# Interface edits in an antibody Fv designed against RelE

## The starting design

The starting design was an antibody Fv modelled against a helix and the adjoining loop region of RelE, an addiction module toxin from Caulobacter. All structures and binding outcomes described here were computational predictions, and none was measured.

Target sequence: MYRVVVTSAAMADVDYLEDWLLARGAHYALDLSDTLGAAVDRLFDHPQRAPMSRDGRYRELYVTFHSNQYVIQYRVRGDRVTIARIRHSLERR

Starting design: VH: QVQLQESGPGLVKPSQTLSLTCSFSGFLFEQDRTILGWIRQPSGKGLEWLAHIDWDDFKLYNPSLKSRLTISKDTSKNQVSLKITSVTAADTAVYFCARISRRDGAFDSWGQGTLVTVSS VL: DIQMTQSTSSLSASVGDRVTITCRASQSVEKYLNWYQQKPGKAVKLLIYWVSKLQSGVPSRFSGSGSGTDYTLTISSLQQEDFATYFCQQYYDEPRTFGQGTKLEIK

Co-folded model of the target and the binder:
């Protein structure tokens, strides 16, 4: 069983993404955190299933939420999974 | 504490441009990722959402009025402004400034409103 | 646009009465519905968001219910200060739209 840690940067990323959706009139904006939380919970058992990023810095778990796709960028070291950033997939460059 | 106050011309002649200003205090527009908008109430009618502007200058307009509306902000003056072009008597209303709550998505803070009458 | 209809424009009641104000949407708004109170000369006040969640500082005699197209605001025991106009508002689809209001008059 892995220990999953969400960084303050990743928490701030989720807050920003919700605010962004709210400004665009998405009624579901404030439900994003629950969807991302469920995706993070899948990392307790099998965190090494998601592929590495092209630059090798992160493993990347993709999450679809309505018409948007998000990427959870994380690292696995020993039994610890650290959620580093959460971004809209079109803005992760 | 959050405060919103509308100011406007009171009386505007038909075909002119109506300009409104919302002065705000008690929060930092960009740092608090504020979404601030305009809602109007014509006499004897309900409320009508017009537009809003966010901290990053993203703007959303009511589609039925979009061609006549311009929303803008000047955060150095703590102001958000709305212009309505080519006004008619149908634009006579009380105009409110209101903030969208990041917590629940509702309009949680409103100004007291300013009456604008369109009359020759 | 989603039309919000409050079938009663004016309602008279006495202090202590139970009052129900209704709101109907032209299509389902899936509980993305708020209630506001407007008093003459005062800023509009948010009462209830997400159908039934009370805004901070709102007395517990206010409650909301409903789903789909039909929603209600209830005041369980009317007080003198509850004289106002009440508006429902949907935010399921843009543009955000409001009911035309129900004016509550206290005898």
């Amino acid at each position: 069983m892995y220990r999953v840690v969400v960084t303050s940067a990743a928490m701030a990323d989720v807050d920003y993404l919700e605010d962004w959706l709210l400004a665009r009139g998405a009624h579901y904006a404030l439900d994003l955190s629950d969807t991302l939380g469920a995706a993070v919970d899948r990392l307790f058992d099998h965190p090494q299933r998601a592929p590495m990023s092209r630059d090798g810095r992160y493993r990347e778990l993709y999450v679809t939420f309505h018409s948007n796709q998000y990427v959870i960028q994380y690292r696995v070291r020993g039994d610890r999974v650290t959620i580093a950033r959460i971004r809209h997939s079109l803005e992760r460059r | 504490q959050v405060q919103l106050q509308e100011s406007g011309p009171g009386l505007v002649k038909p075909s002119q441009t109506l300009s409104l200003t919302c002065s705000f205090s008690g929060f930092l527009f960009e740092q608090d990722r504020t979404i601030l908008g305009w809602i109007r109430q014509p006499s004897g009618k309900g409320l009508e959402w017009l537009a809003h502007i966010d901290w990053d200058d993203f703007k959303l307009y009511n589609p039925s009025l979009k061609s006549r509306l311009t929303i803008s902000k000047d955060t150095s003056k703590n102001q958000v402004s709305l212009k309505i072009t080519s006004v008619t008597a149908a634009d006579t209303a009380v105009y409110f400034c209101a903030r969208i709550s990041r917590r629940d998505g509702a309009f949680d803070s409103w100004g007291q409103g300013t009456l604008v009458t369109v009359s020759s | 646009d989603i039309q919000m209809t409050q079938s009663t424009s004016s309602l008279s009641a006495s202090v202590g009465d139970r009052v129900t104000i209704t709101c109907r949407a032209s299509q389902s708004v899936e509980k993305y519905l708020n209630w506001y109170q407007q008093k003459p000369g005062k800023a509009v006040k948010l009462l209830i968001y997400w159908v039934s969640k009370l805004q901070s500082g709102v007395p517990s005699r206010f409650s909301g219910s409903g789903s789909g197209t039909d929603y209600t605001l209830t005041i369980s025991s009317l007080q003198q200060e509850d004289f106002a106009t009440y508006f429902c508002q949907q935010y399921y689809d843009e543009p955000r739209t409001f009911g035309q209001g129900t004016k509550l008059e206290i005898k």

Residues were numbered sequentially along each chain, not by an antibody scheme. The heavy chain covered the helix: its Arg33 and Arg102 formed salt bridges with target Asp19, its Ile35 and Ile100 lay against target Leu22, and its second loop, CDR-H2, reached target Tyr16, Asp19, Ala23 and Arg24. The light chain met the target loop, placing its Tyr32 and Tyr92 against His27 and its Glu94 against Gly25.

## Around target Asp19 to His27

The first mutant, heavy L60Y, replaced a CDR-H2 leucine that only grazed target Ala23, Arg24 and Gly25. It was predicted to bind far more weakly. No reliable complex was obtained, possibly because the larger ring did not fit where the helix ended.

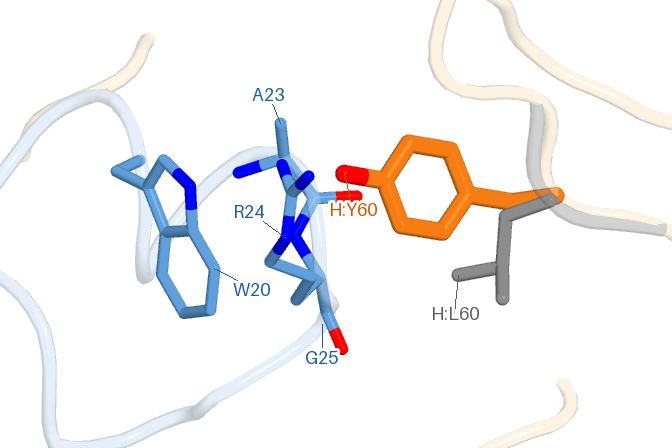
Heavy L60Y is overlaid on the earlier pose near target Trp20, Ala23, Arg24 and Gly25, with the old side chain gray, the new one orange and target residues blue. Only one of the repeated predictions is pictured each time, with dashes for its possible hydrogen bonds; some don't hold up in repeat predictions, and the text doesn't count them.

Light Y92L changed a CDR-L3 tyrosine that rested against target His27 and hydrogen-bonded to it through the light-chain backbone. Predicted binding was essentially unchanged, and the edit was not kept. Leucine preserved both contacts, suggesting that an aromatic ring was not required here.

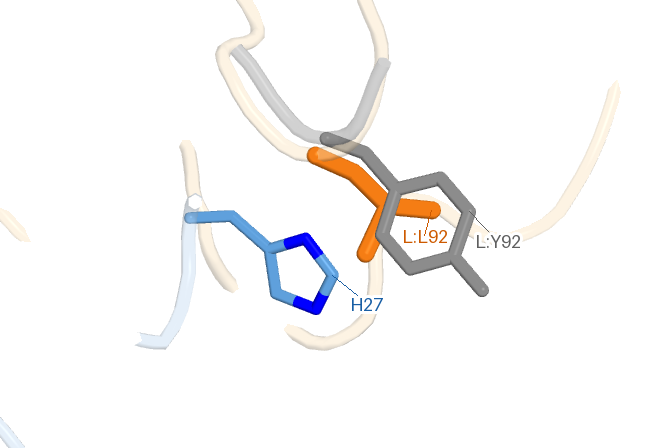
Light Y92L is shown beside target His27.

Light Y92R put arginine in place of the same tyrosine next to target His27. The result was a large predicted loss, with no dependable binding pose. Since leucine had been tolerated, the likely difficulty was a long, positively charged side chain at a site suited to neutral packing.

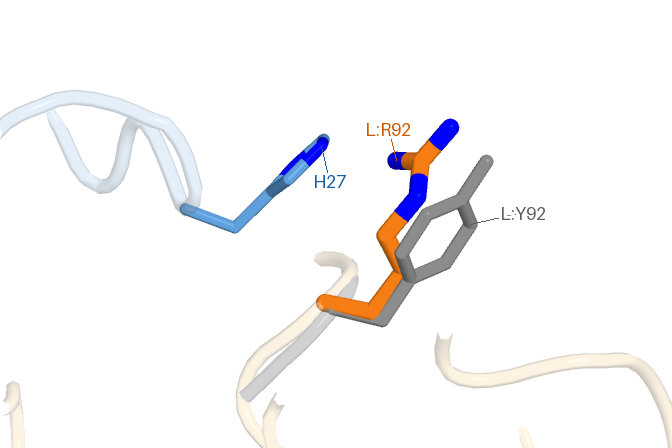
Light Y92R is overlaid on the earlier pose beside target His27.

Heavy R33T removed the CDR-H1 arginine that lay against target Tyr16 and formed a salt bridge with target Asp19. This mutant was predicted to bind much more weakly and could not be placed with confidence. Short, neutral threonine probably supplied neither the reach nor the charge.

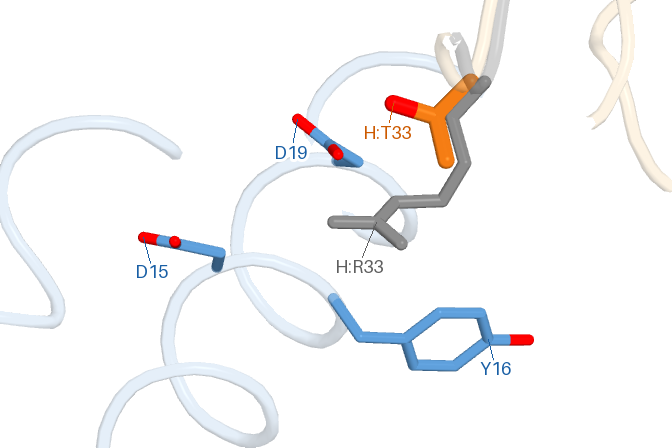
Heavy R33T is overlaid on the earlier pose near target Asp15, Tyr16 and Asp19.

Heavy L60E introduced an acid where leucine had brushed target Ala23, Arg24 and Gly25. A large predicted loss followed, and the binding geometry was uncertain. Despite the nearby target arginine, glutamate shared the fate of tyrosine, suggesting a preference for a moderately sized, nonpolar side chain.

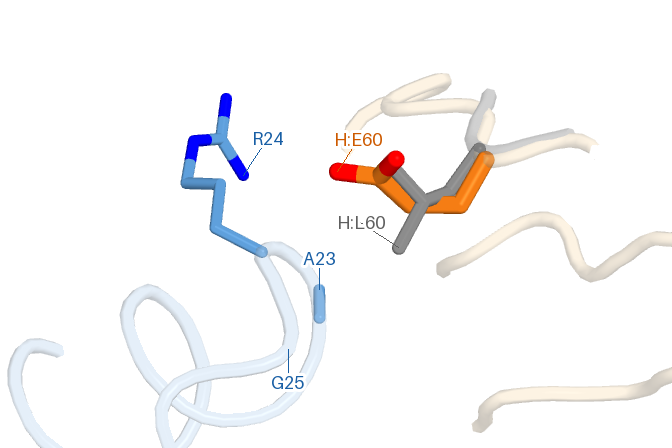
Heavy L60E is overlaid on the earlier pose near target Ala23, Arg24 and Gly25.

## The edge near target Leu30

Heavy D104N converted a CDR-H3 aspartate, in marginal contact with target Leu30, to its neutral amide. It gave a predicted gain and became the working design. The asparagine remained peripheral, but light Lys31 gained a salt bridge with target Asp31, and light Trp50 came against target Leu30. Removing a negative charge may have let the light chain settle closer to this acidic part of the target.

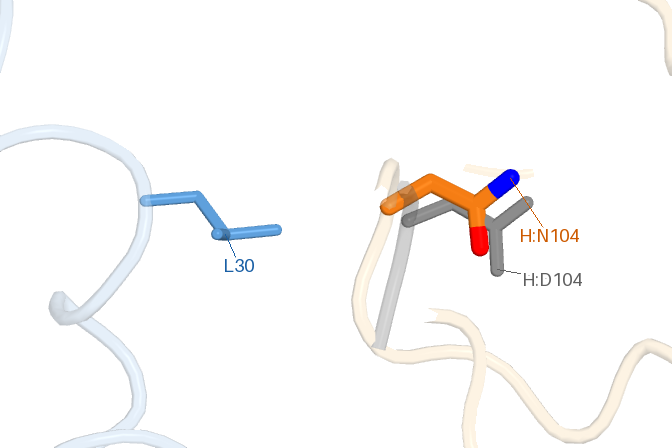
Heavy D104N is shown near target Leu30.

On that background, light W50L shrank the CDR-L2 tryptophan that now contacted target Leu30. The mutant was predicted to bind more tightly, and the edit joined heavy D104N in the working design. Leucine made no consistent target contact, so the contacts did not explain the gain, although relief of crowding was one possibility.

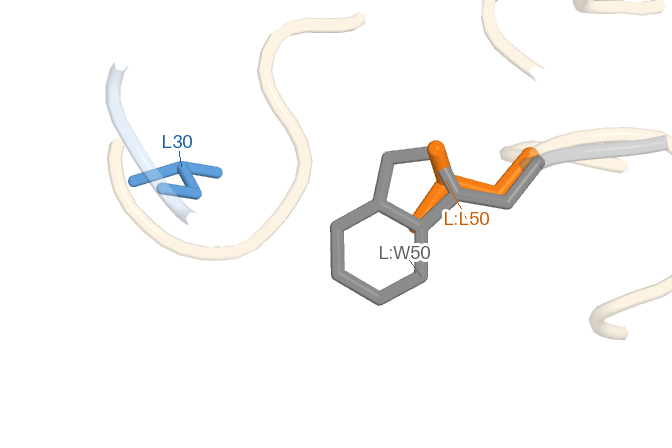
Light W50L is shown near target Leu30.

## The helix end at target Leu22 to Arg24

Heavy F58H exchanged the CDR-H2 phenylalanine lying over target Ala23 and Arg24 for histidine. Predicted binding fell sharply. Histidine retained only the Arg24 contact, while heavy Trp55 picked up target Ala23. The smaller, more polar ring probably covered this surface less well.

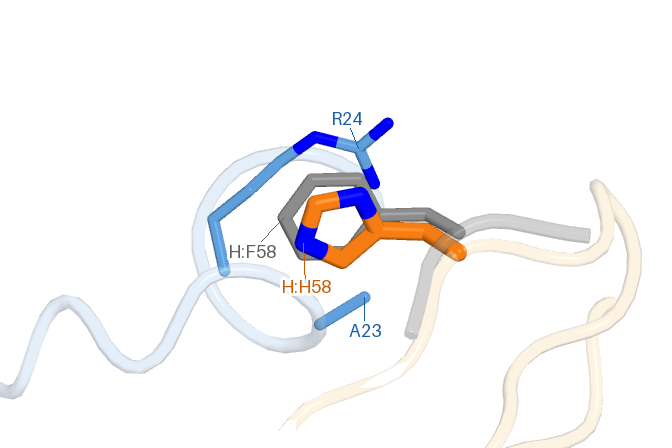
Heavy F58H is shown with target Ala23 and Arg24.

Heavy I35L swapped the CDR-H1 isoleucine against target Leu22 and Ala23 for its isomer. The predicted loss was large, and no convincing pose emerged. Because size and hydrophobicity hardly changed, the fit appeared to depend on where the side chain branched.

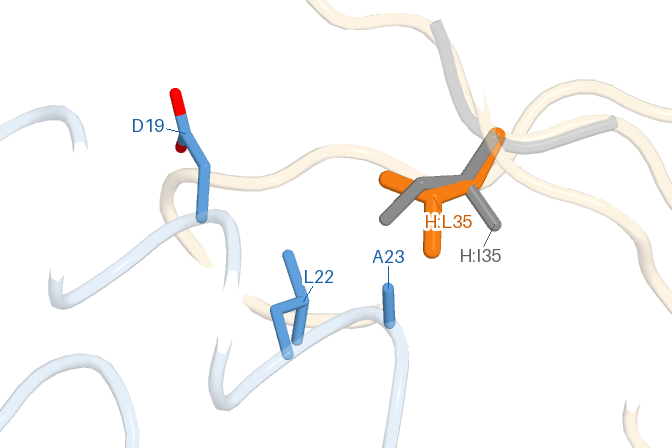
Heavy I35L is overlaid on the earlier pose near target Asp19, Leu22 and Ala23.

## The light-chain tyrosines around target His27

Light Y32L replaced a CDR-L1 tyrosine that, in the working design, contacted target His27 and hydrogen-bonded to target Asp31. The mutant was predicted to bind far more weakly, and its placement was unreliable. Leucine lacked both the flat ring and the hydroxyl, and either absence could have mattered.

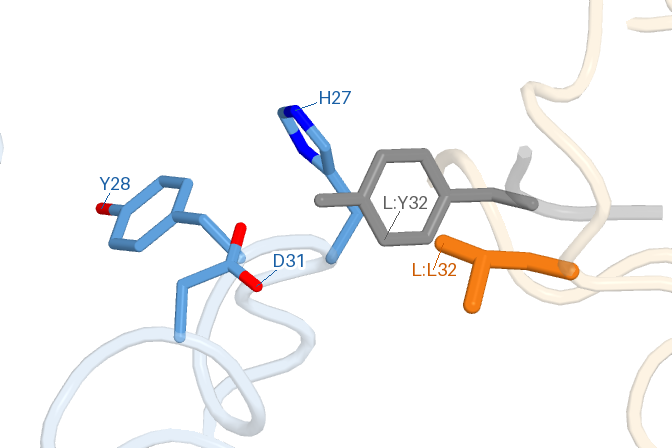
Light Y32L is shown with target His27, Tyr28 and Asp31.

Light Y91F removed the hydroxyl from a CDR-L3 tyrosine that also leaned on target His27. Predicted binding stayed about level, so the working design kept tyrosine. Phenylalanine held the His27 contact, and both it and light Leu50 reached target Leu30. The hydroxyl thus seemed dispensable, and the added contacts brought no evident benefit.

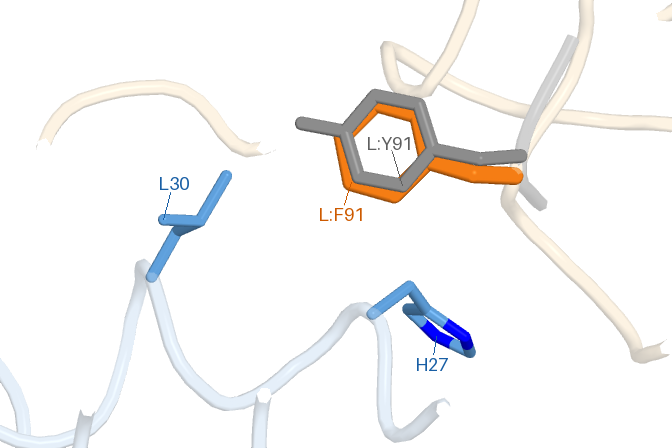
Light Y91F is shown with target His27 and Leu30.

Light Y91H substituted histidine for the same tyrosine beside target His27. This produced a predicted loss. The new ring only skimmed target His27 and Leu30, suggesting that the position needed the larger, less polar ring shared by tyrosine and phenylalanine.

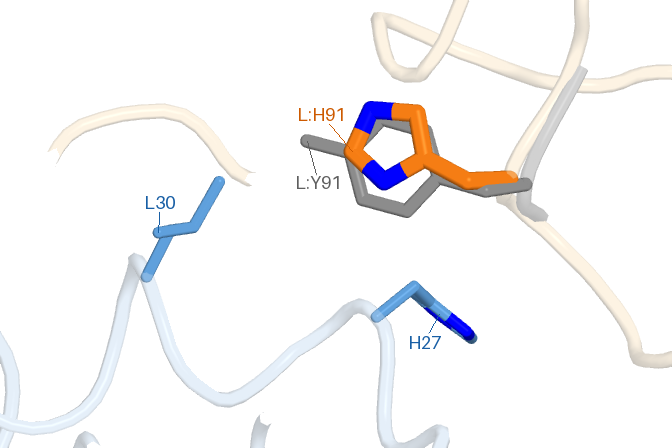
Light Y91H is shown with target His27 and Leu30.

## The heavy-chain loops CDR-H3 and CDR-H2

Heavy S101N enlarged a CDR-H3 serine that had little contact with target Leu22. The mutant was predicted to bind more weakly. Asparagine touched Leu22 just as lightly, leaving the loss unexplained by target contacts; the loop itself may have favored a small residue.

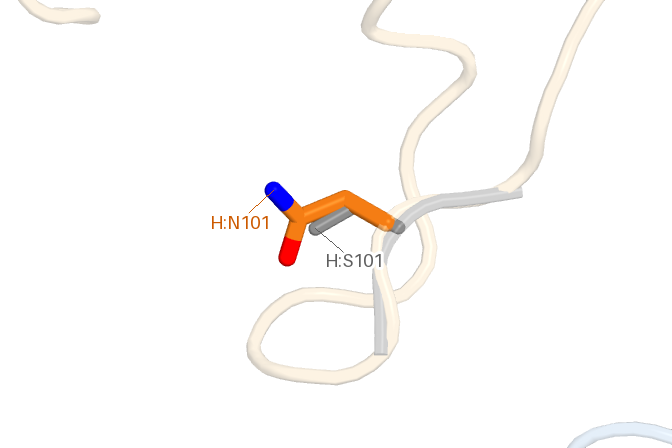
Heavy S101N is shown with no target residue close enough to be drawn.

Heavy R103M replaced a CDR-H3 arginine at the fringe of target Leu30 with uncharged methionine. A large predicted loss resulted, without a trustworthy model of the complex. The arginine's slight contact did not account for this, but its charge may have complemented the target's acidic residues or supported the loop's shape.

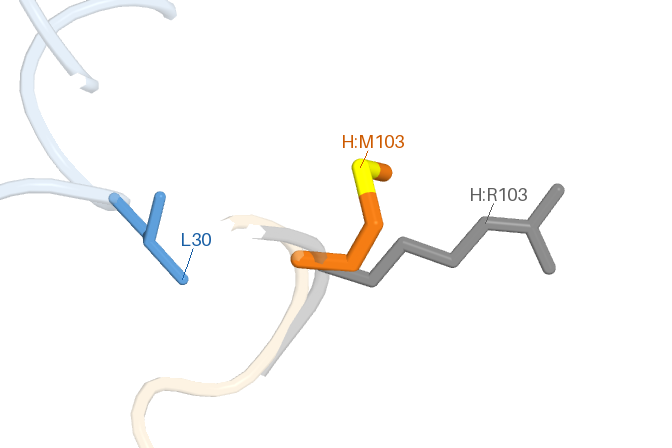
Heavy R103M is overlaid on the earlier pose near target Leu30.

Heavy F58Q placed glutamine where phenylalanine covered target Ala23 and Arg24. Binding was predicted to be much weaker, and the pose was poorly defined. Together with the histidine mutant, this pointed to a need for a broad, nonpolar surface at the helix end.

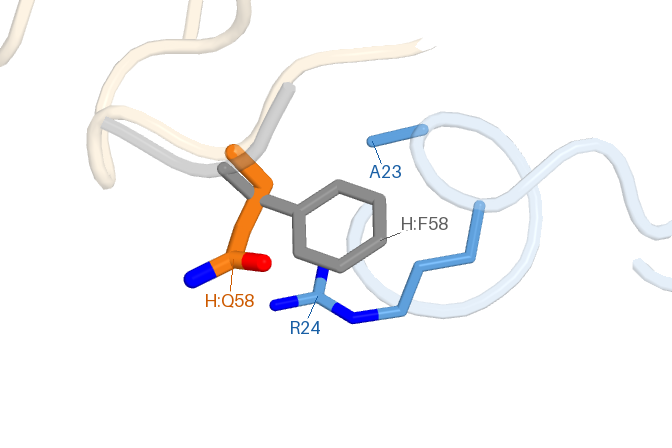
Heavy F58Q is shown with target Ala23 and Arg24.

Heavy R102Y substituted tyrosine for the CDR-H3 arginine that lay against target Asp19 and paired with its charge. Predicted binding dropped steeply, and no reliable arrangement was found. As with heavy R33T, the likely cause was a lost salt bridge, suggesting that one arginine at Asp19 was not enough.

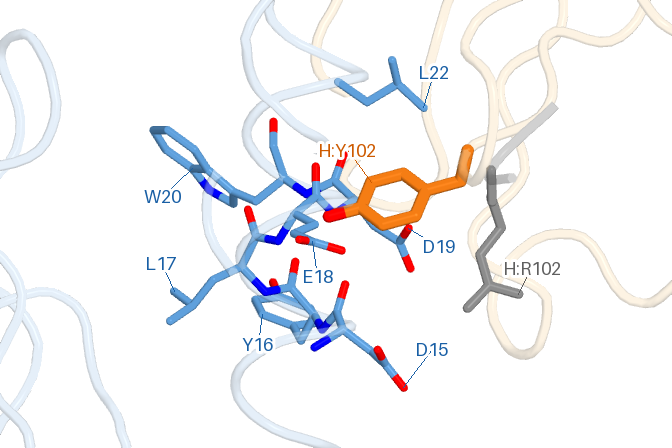
Heavy R102Y is overlaid on the earlier pose near target residues including Tyr16, Asp19 and Leu22.

Heavy D54A trimmed a CDR-H2 aspartate that contacted target Ala23 and formed a salt bridge with target Arg24. The mutant was predicted to bind more tightly and became the working design. Alanine scarcely touched Ala23, but heavy Asp56 took over the salt bridge with Arg24, and heavy Trp55 gained contacts with target Trp20 and Ala23. The smaller, neutral residue probably allowed its neighbors to fit the helix more closely.

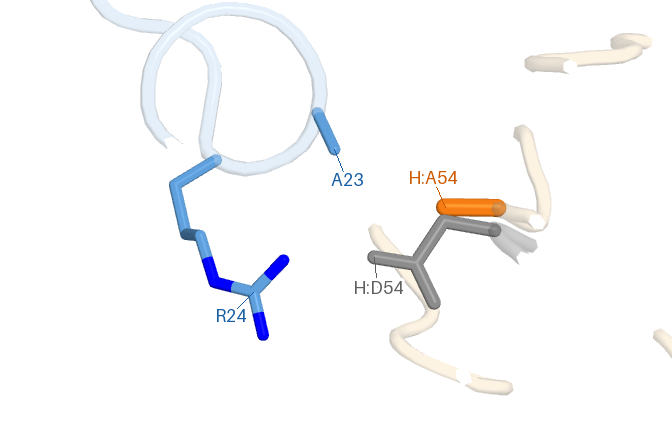
Heavy D54A is shown with target Ala23 and Arg24.

## The resulting interface

The best design overall carried heavy D54A, heavy D104N and light W50L. It was predicted to bind far more tightly than the starting design, and its interface was modelled with confidence.

Final design: VH: QVQLQESGPGLVKPSQTLSLTCSFSGFLFEQDRTILGWIRQPSGKGLEWLAHIAWDDFKLYNPSLKSRLTISKDTSKNQVSLKITSVTAADTAVYFCARISRRNGAFDSWGQGTLVTVSS VL: DIQMTQSTSSLSASVGDRVTITCRASQSVEKYLNWYQQKPGKAVKLLIYLVSKLQSGVPSRFSGSGSGTDYTLTISSLQQEDFATYFCQQYYDEPRTFGQGTKLEIK

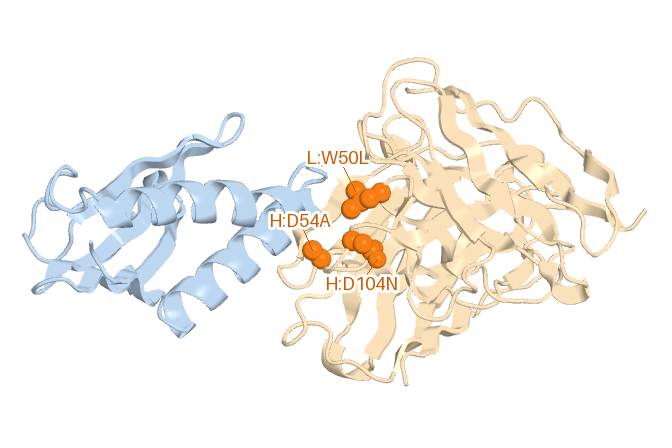
The whole final complex is shown with the target pale blue, the binder pale orange and the side chains that differ from the start as orange spheres.

Along the target helix, the predictions favored two arginines, heavy Arg33 and Arg102, paired with target Asp19. They also favored closely fitted nonpolar side chains: β-branched heavy Ile35 against target Leu22 and Ala23, and aromatic heavy Phe58 against target Arg24. Heavy His52, Trp55, Asp56 and Ile100 added a hydrogen bond, packing and a salt bridge, although none was edited. Around target His27, the preferred residues were tyrosine at light 32, tyrosine or phenylalanine at light 91, and tyrosine or leucine at light 92.

At the margins, the predictions favored alanine and asparagine over the acids at heavy 54 and 104, and leucine over tryptophan at light 50, even though these replacements made little or no target contact. Sparse contact did not make a position free to change, since heavy Leu60, Ser101 and Arg103 were each preferred to the alternatives tried. The edits to avoid, by these predictions, were those that removed the heavy-chain arginines, altered the branching at heavy 35, put polar residues at heavy 58 or light 91, or brought a positive charge to light 92.